User: What chemical problem does this site on a bacterial AMMECR1 domain-containing protein pose for a minibinder?

Target: MNLSDIQKRALLKLARETIHAHLSHQNLPSWILVKELKTLGEIQSGAFVTLTIQDDLRGCIGLTESRKPLPEVIQEMAIAAATQDPRFPRVGLSELPLIKIEISVLTPPEIVPDLELIEIGRHGLVVEQGWNRGLLLPQVATEWDWDREEFLAHTCEKAGLRHSAARDSRTTVYWFEAIIFSEAESVASPD

Starting binder: MIEEVIDEIKEKGMTPEEAKEFLKELIKEYPGFFNQINNYLFPTYVFDDKEILLDLFVKIILQ

Modelled complex:
Amino acid sequence: MNLSDIQKRALLKLARETIHAHLSHQNLPSWILVKELKTLGEIQSGAFVTLTIQDDLRGCIGLTESRKPLPEVIQEMAIAAATQDPRFPRVGLSELPLIKIEISVLTPPEIVPDLELIEIGRHGLVVEQGWNRGLLLPQVATEWDWDREEFLAHTCEKAGLRHSAARDSRTTVYWFEAIIFSEAESVASPD
Amino acid sequence: MIEEVIDEIKEKGMTPEEAKEFLKELIKEYPGFFNQINNYLFPTYVFDDKEILLDLFVKIILQ
């Protein structure tokens, strides 16, 4: 799955316009009428919307998977990040110009054929054993300066499993990638 | 698995309160499901307040 620069900008614009409309009690923008977004309606991926003010987290909500069209997920997660993140008060209209929006789109997880192939900074991980399932985004490993074994161990812990569970025969390890894009502080080059 | 649980909640027309109680019972039987819900919404850390987590999850899936 690849997203063009035009599609990325359209998703960011949709998120911003959706938050504004929601906070203003107006009808949400119709993504199906926008050519670049309409073509994304066939994508069923997890996505996260992250809101920051001066690099400080203001809200971040998402779904790691969804069967809804990607633009619809973005609208729902933009509203949730702005108004439903329990860590923060609801975003006010006066704050909105100060907010920077970042979107993360998750590629579908695939079974890792060989754990040695996991690349730090590129792959996110899912570890699953029965009802226990944990996921960590690729940037978590780089933020904490983990190697592959540490990343696997922490993903196991995130699943509620022993840190050694990744090699247990009952455990399945998946990898995915995140397509991450944000509103630029200076958008001088449209291409 | 989590999508199947979401489907059941929607198919049975559960109210938010019914869905929350259903999820609590499921977590009681399968404790690892708490981690699955947490990871579904928070892929970078563990949010450990079960009541608030379930309230958020139910709100998001039933909106």

Reply: The site mixes hydrophobic side chains, opposite charges and strand backbone, so a binder must cover greasy surface while satisfying the polar groups it buries. All structures and binding effects here are model predictions, not experimental findings.

User: The starting binder has no reliable pose, so its contacts are unknown. Would N39Q, in its third helix, give me a better binder?

Reply: No, it is predicted to be about equivalent. The longer amide leaves the pose unresolved, so the starting design stays.

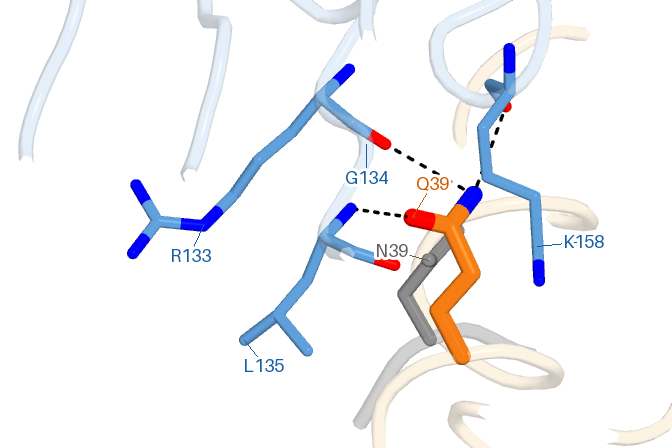
N39Q near target Arg133, Gly134, Leu135 and Lys158, with the old side chain gray, the new one orange and target residues blue. These views use one predicted model apiece and draw its polar contacts as dashes; the discussion ignores those that don't recur across predictions.

User: Is F33M, in the same helix, enhancing, neutral or detrimental?

Reply: Neutral, as predicted. Trading the ring for a flexible thioether again yields no dependable pose.

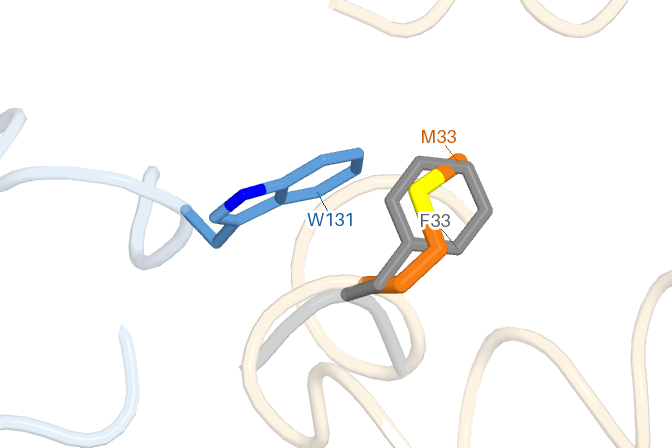
F33M near target Trp131.

User: Is binding preserved with F47L, in the loop after that helix?

Reply: Preserved and greatly improved, in the prediction. A pose emerges, with Leu47 grazing target Pro86. So light a contact cannot explain the gain; perhaps the smaller side chain lets the loop settle. This becomes the best design so far.

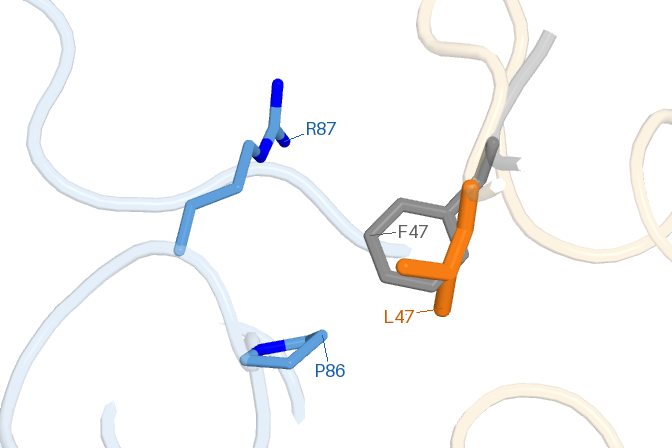
F47L near target Pro86 and Arg87.

User: Tyr45, in that loop, rests against target Arg87. Would Y45D improve on this?

Reply: No, predicted binding is far worse, and the pose becomes uncertain. Aspartate could pair with arginine, but the ring's broad packing surface apparently matters more.

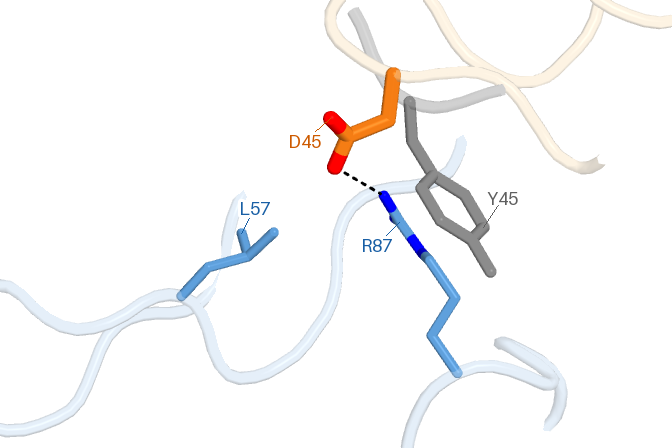
Y45D near target Leu57 and Arg87.

User: How would you classify I52E? This fourth-helix isoleucine lies against target Pro86.

Reply: Neutral in the model. Glutamate only brushes Pro86, and binder Asn35 loses contact with target Ala159. Close packing at position 52 seems dispensable, but with no gain, Ile52 stays.

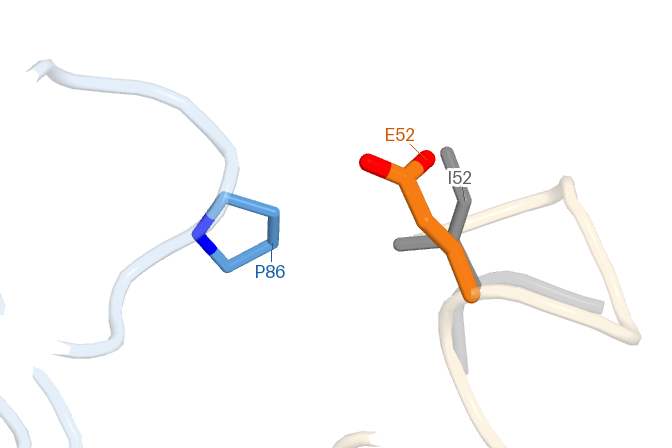
I52E near target Pro86.

User: The binder's loop residue Tyr30 leans on target Trp131. Does binding survive Y30T?

Reply: No, it is predicted to fall sharply, with no trustworthy pose. Threonine is probably too short to cover the indole as a ring does.

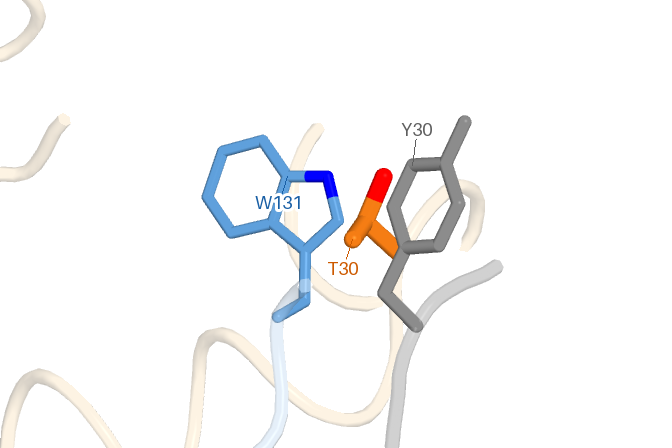
Y30T near target Trp131.

User: In the third helix, Asn35 hydrogen-bonds to the backbone of target Lys158 and touches Ala159, while Leu41 pairs backbones with target Gly62. Would N35D+L41E be worth ordering?

Reply: No, the computed result is far worse, and the pose dissolves. Aspartate lacks the amide's hydrogen-bond donor, and both carboxylates may be costly to bury, but neither mutation can be blamed individually.

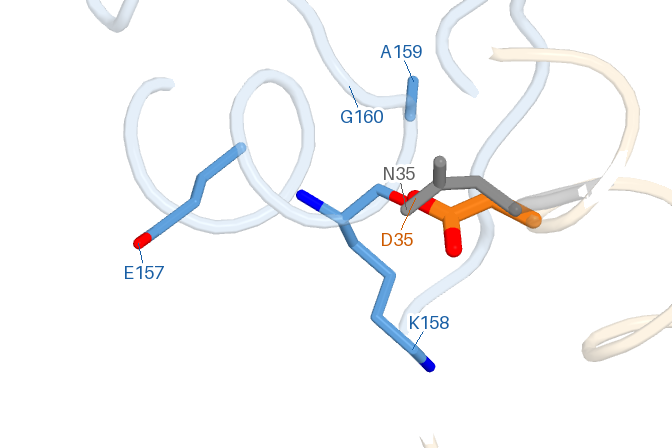
N35D, with the mutant overlaid on the earlier pose, near target Glu157, Lys158, Ala159 and Gly160.

User: First-helix Glu3 touches target Glu65 and Arg67, salt-bridging the arginine but sitting near the acid's like charge. What is the effect of E3F?

Reply: Enhancing, by prediction. Phe3 lies across target Glu65, Ser66 and Arg67. Broader packing without repulsion likely outweighs losing the salt bridge and binder Pro43's backbone bond to target Lys158. Phe3 is carried forward.

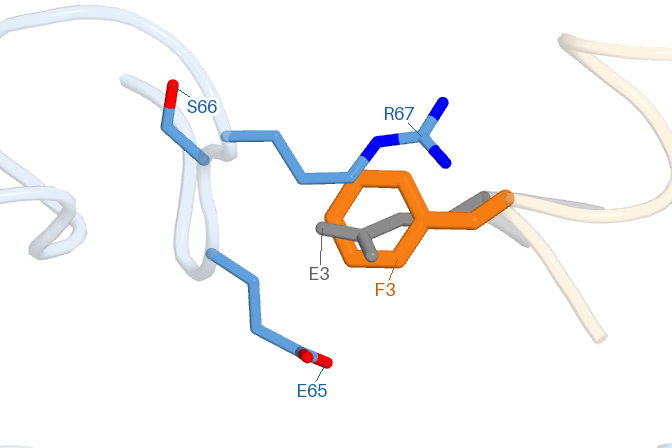
E3F near target Glu65, Ser66 and Arg67.

User: Asn38, in the third helix, makes no lasting target contact. Does binding hold with N38D?

Reply: No, modelled binding is reduced. Asp38 salt-bridges target Lys158 and binder Leu26 reaches target Trp131, but Leu41 loses its backbone bond to target Gly62. The new ion pair may draw the binder off that strand.

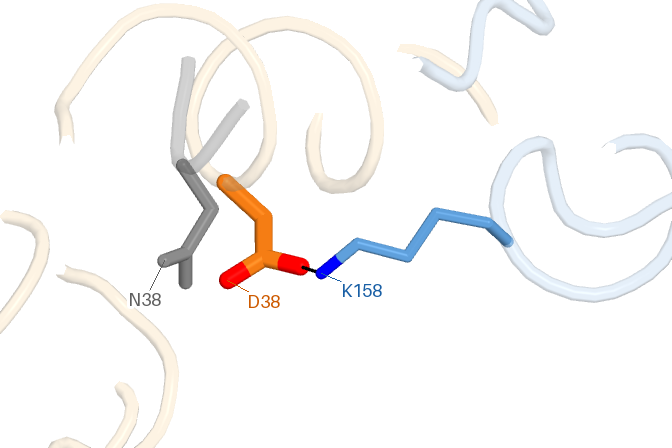
N38D near target Lys158.

User: Third-helix Gln36 bonds to the backbone of target Trp131 and rests on Arg133; fourth-helix Lys50 has no steady partner. Would Q36S+K50E give a better binder?

Reply: Yes, a far better one is predicted. Ser36 hydrogen-bonds to the backbones of both Trp131 and Arg133, while Glu50 stays clear of the target. Binder Leu26 gains contact with Trp131, and Pro43 regains its bond to target Lys158. A shorter side chain may allow closer approach, though the charge reversal could also contribute. Both mutations join the best design so far.

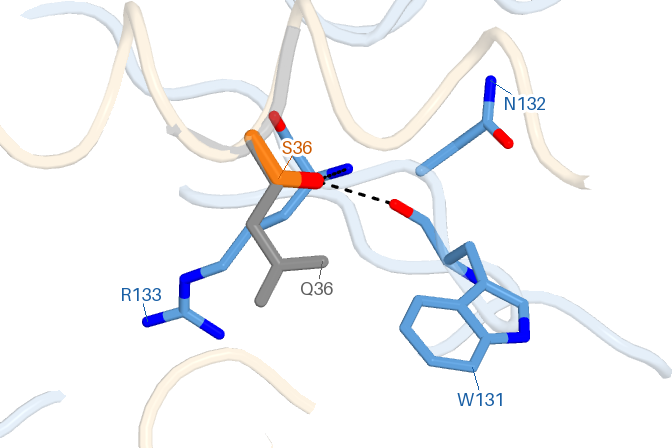
Q36S near target Trp131, Asn132 and Arg133.

User: Binder Asn39 now hydrogen-bonds to the backbones of target Arg133, Leu135 and Lys158, to that lysine's side chain and, through its own backbone, to Thr64. It also touches Gly134. Where does N39M fall?

Reply: Strongly detrimental in the model. Methionine keeps the Thr64 bond and packs along target Arg133 to Leu135, but the other bonds vanish, as does Pro43's. Packing probably cannot compensate for unsatisfied backbone groups. Glutamine's earlier neutrality says little, since that design had no settled pose.

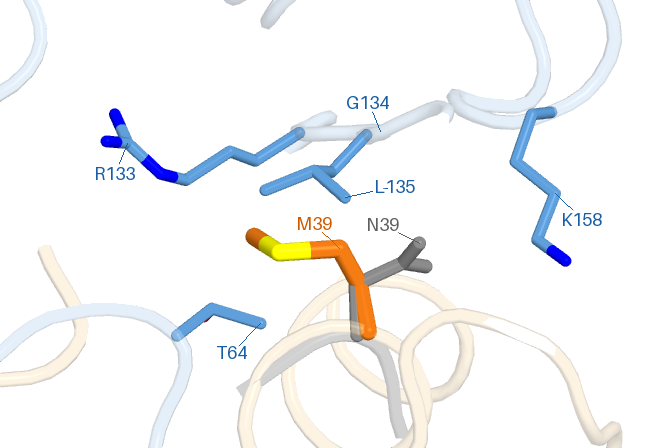
N39M near target Thr64, Arg133, Gly134, Leu135 and Lys158.

User: Binder Leu41 holds target Gly62 backbone to backbone. Is binding maintained with L41Y?

Reply: No, it is expected to weaken. Tyr41 keeps that bond and adds contact with target Leu63, so the contacts don't explain the decline.

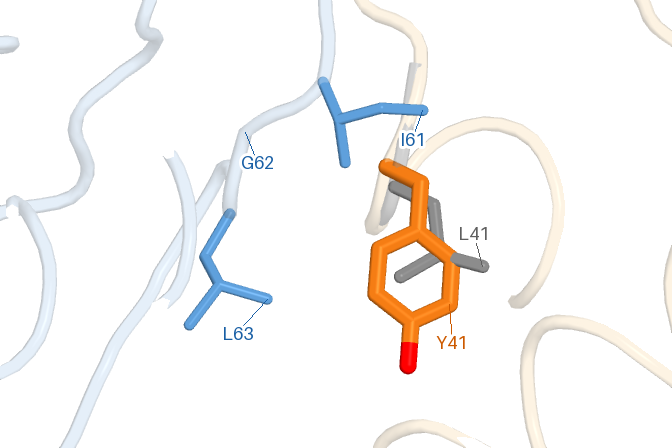
L41Y near target Ile61, Gly62 and Leu63.

User: Binder Phe3 covers target Glu65, Ser66 and Arg67. Would F3R be an upgrade?

Reply: No, predicted binding is far worse. Arg3 salt-bridges Glu65 but sits against the like-charged Arg67. Binder Tyr40 gains a bond to Glu65's backbone, while Asn39 loses its bond to target Thr64. Either charge at position 3 meets a repelling neighbor, which may be why the neutral ring does best.

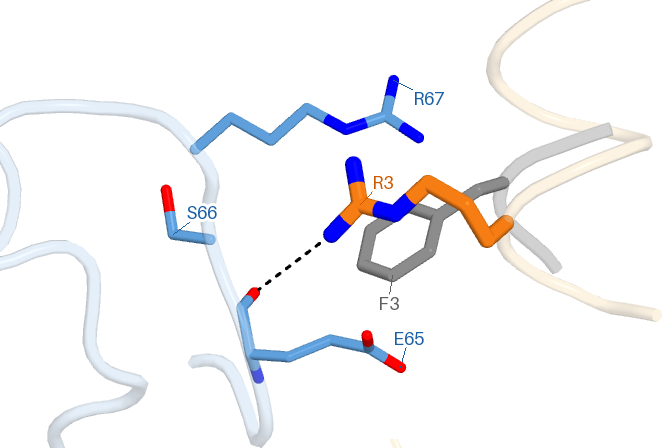
F3R near target Glu65, Ser66 and Arg67.

User: Third-helix Gly32 skims target Trp131 and Asn132, and Asn35 holds target Lys158 and Ala159. How does G32Y+N35M rate?

Reply: Very detrimental, as computed. Tyr32 packs against target Asn132, Ala159 and Gly160 and bonds to the Lys158 and Gly160 backbones, but Met35 disengages. Despite new contacts from binder Tyr40 and Leu47, Asn39 loses its bonds to target Thr64 and Leu135. The ring may wedge the helix away, or the missing amide may be responsible.

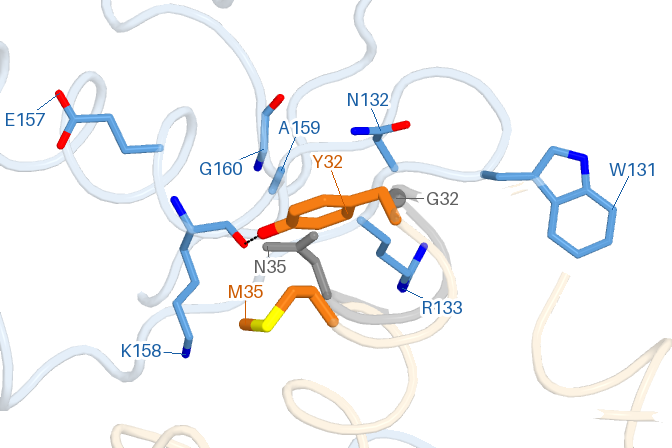
G32Y+N35M near target Trp131 to Arg133 and Glu157 to Gly160.

User: Binder Phe33 packs against target Trp131 and pairs with its backbone. Fourth-helix Ile60 lightly touches target Ile61, Leu63, Met77, Ala80 and Gln84. Is binding retained with F33M+I60V?

Reply: No, the prediction drops steeply. Met33 still touches Trp131 but loses the backbone bond, and Val60 no longer reaches Ile61 or Ala80. Binder Asn39 and Phe42 gain contacts, while Lys10 nears the like-charged target Lys68. Either mutation could loosen the fit; F33M alone, on an unsettled design, cannot tell us which.

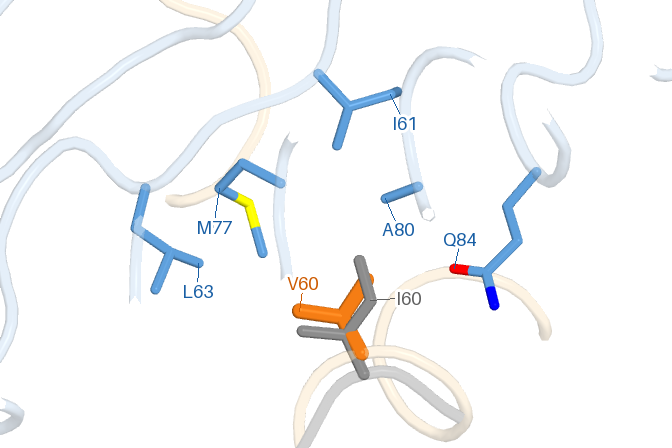
I60V near target Ile61, Leu63, Met77, Ala80 and Gln84.

User: Next to Asn39 and its hydrogen-bond network, binder Tyr40 lies on target Leu63 and Glu65 and pairs backbones with Thr64. Should I order N39D+Y40F?

Reply: No, it is predicted to bind far worse. Phe40 keeps those contacts. Asp39 retains the target Thr64 and Leu135 bonds and salt-bridges Lys158, but loses the Arg133 and Lys158 backbone bonds, and Pro43's bond goes too. A carboxylate cannot donate to backbone carbonyls, a plausible cause, although tyrosine's missing hydroxyl may also matter.

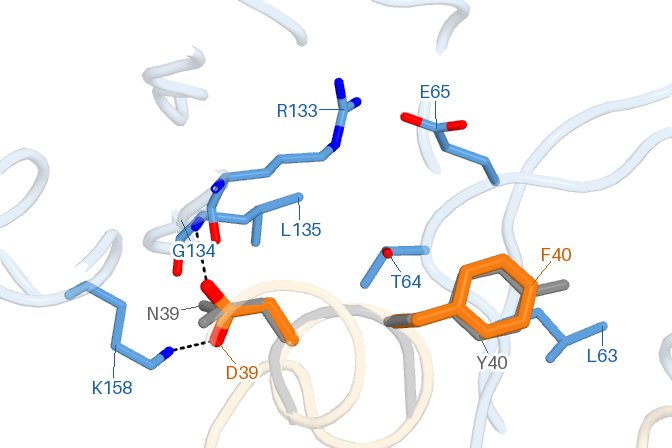
N39D+Y40F near target Leu63 to Glu65, Arg133 to Leu135 and Lys158.

User: Which design is best overall, and what does this target want?

Reply: The best carries E3F+Q36S+F47L+K50E, with a confidently modelled interface and far better predicted binding than the start.

Final binder: MIFEVIDEIKEKGMTPEEAKEFLKELIKEYPGFFNSINNYLFPTYVLDDEEILLDLFVKIILQ

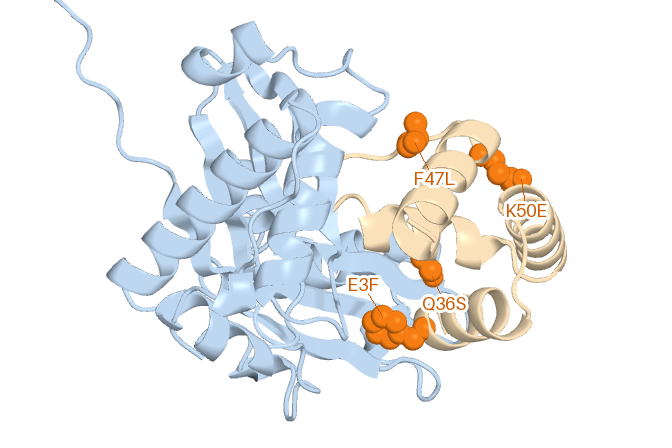
The final complex, with the target pale blue, the binder pale orange and mutated side chains as orange spheres.

The predictions favor a third helix that hydrogen-bonds to the target's backbone: amides at binder positions 35 and 39, serine at 36 (introduced together with Glu50), and backbone pairing from Tyr40 and Leu41 to target Thr64 and Gly62. Around it they favor rings: Tyr30 and probably Phe33 on target Trp131, Tyr45 on Arg87, and Phe3 across Glu65 to Arg67. Position 47 prefers leucine to phenylalanine, while 52 tolerates glutamate.

They disfavor charge at position 3, aspartate at 38 or 45, threonine at 30, methionine at 39 and tyrosine at 41. Above all, they argue against trading backbone hydrogen bonds for a salt bridge or extra packing.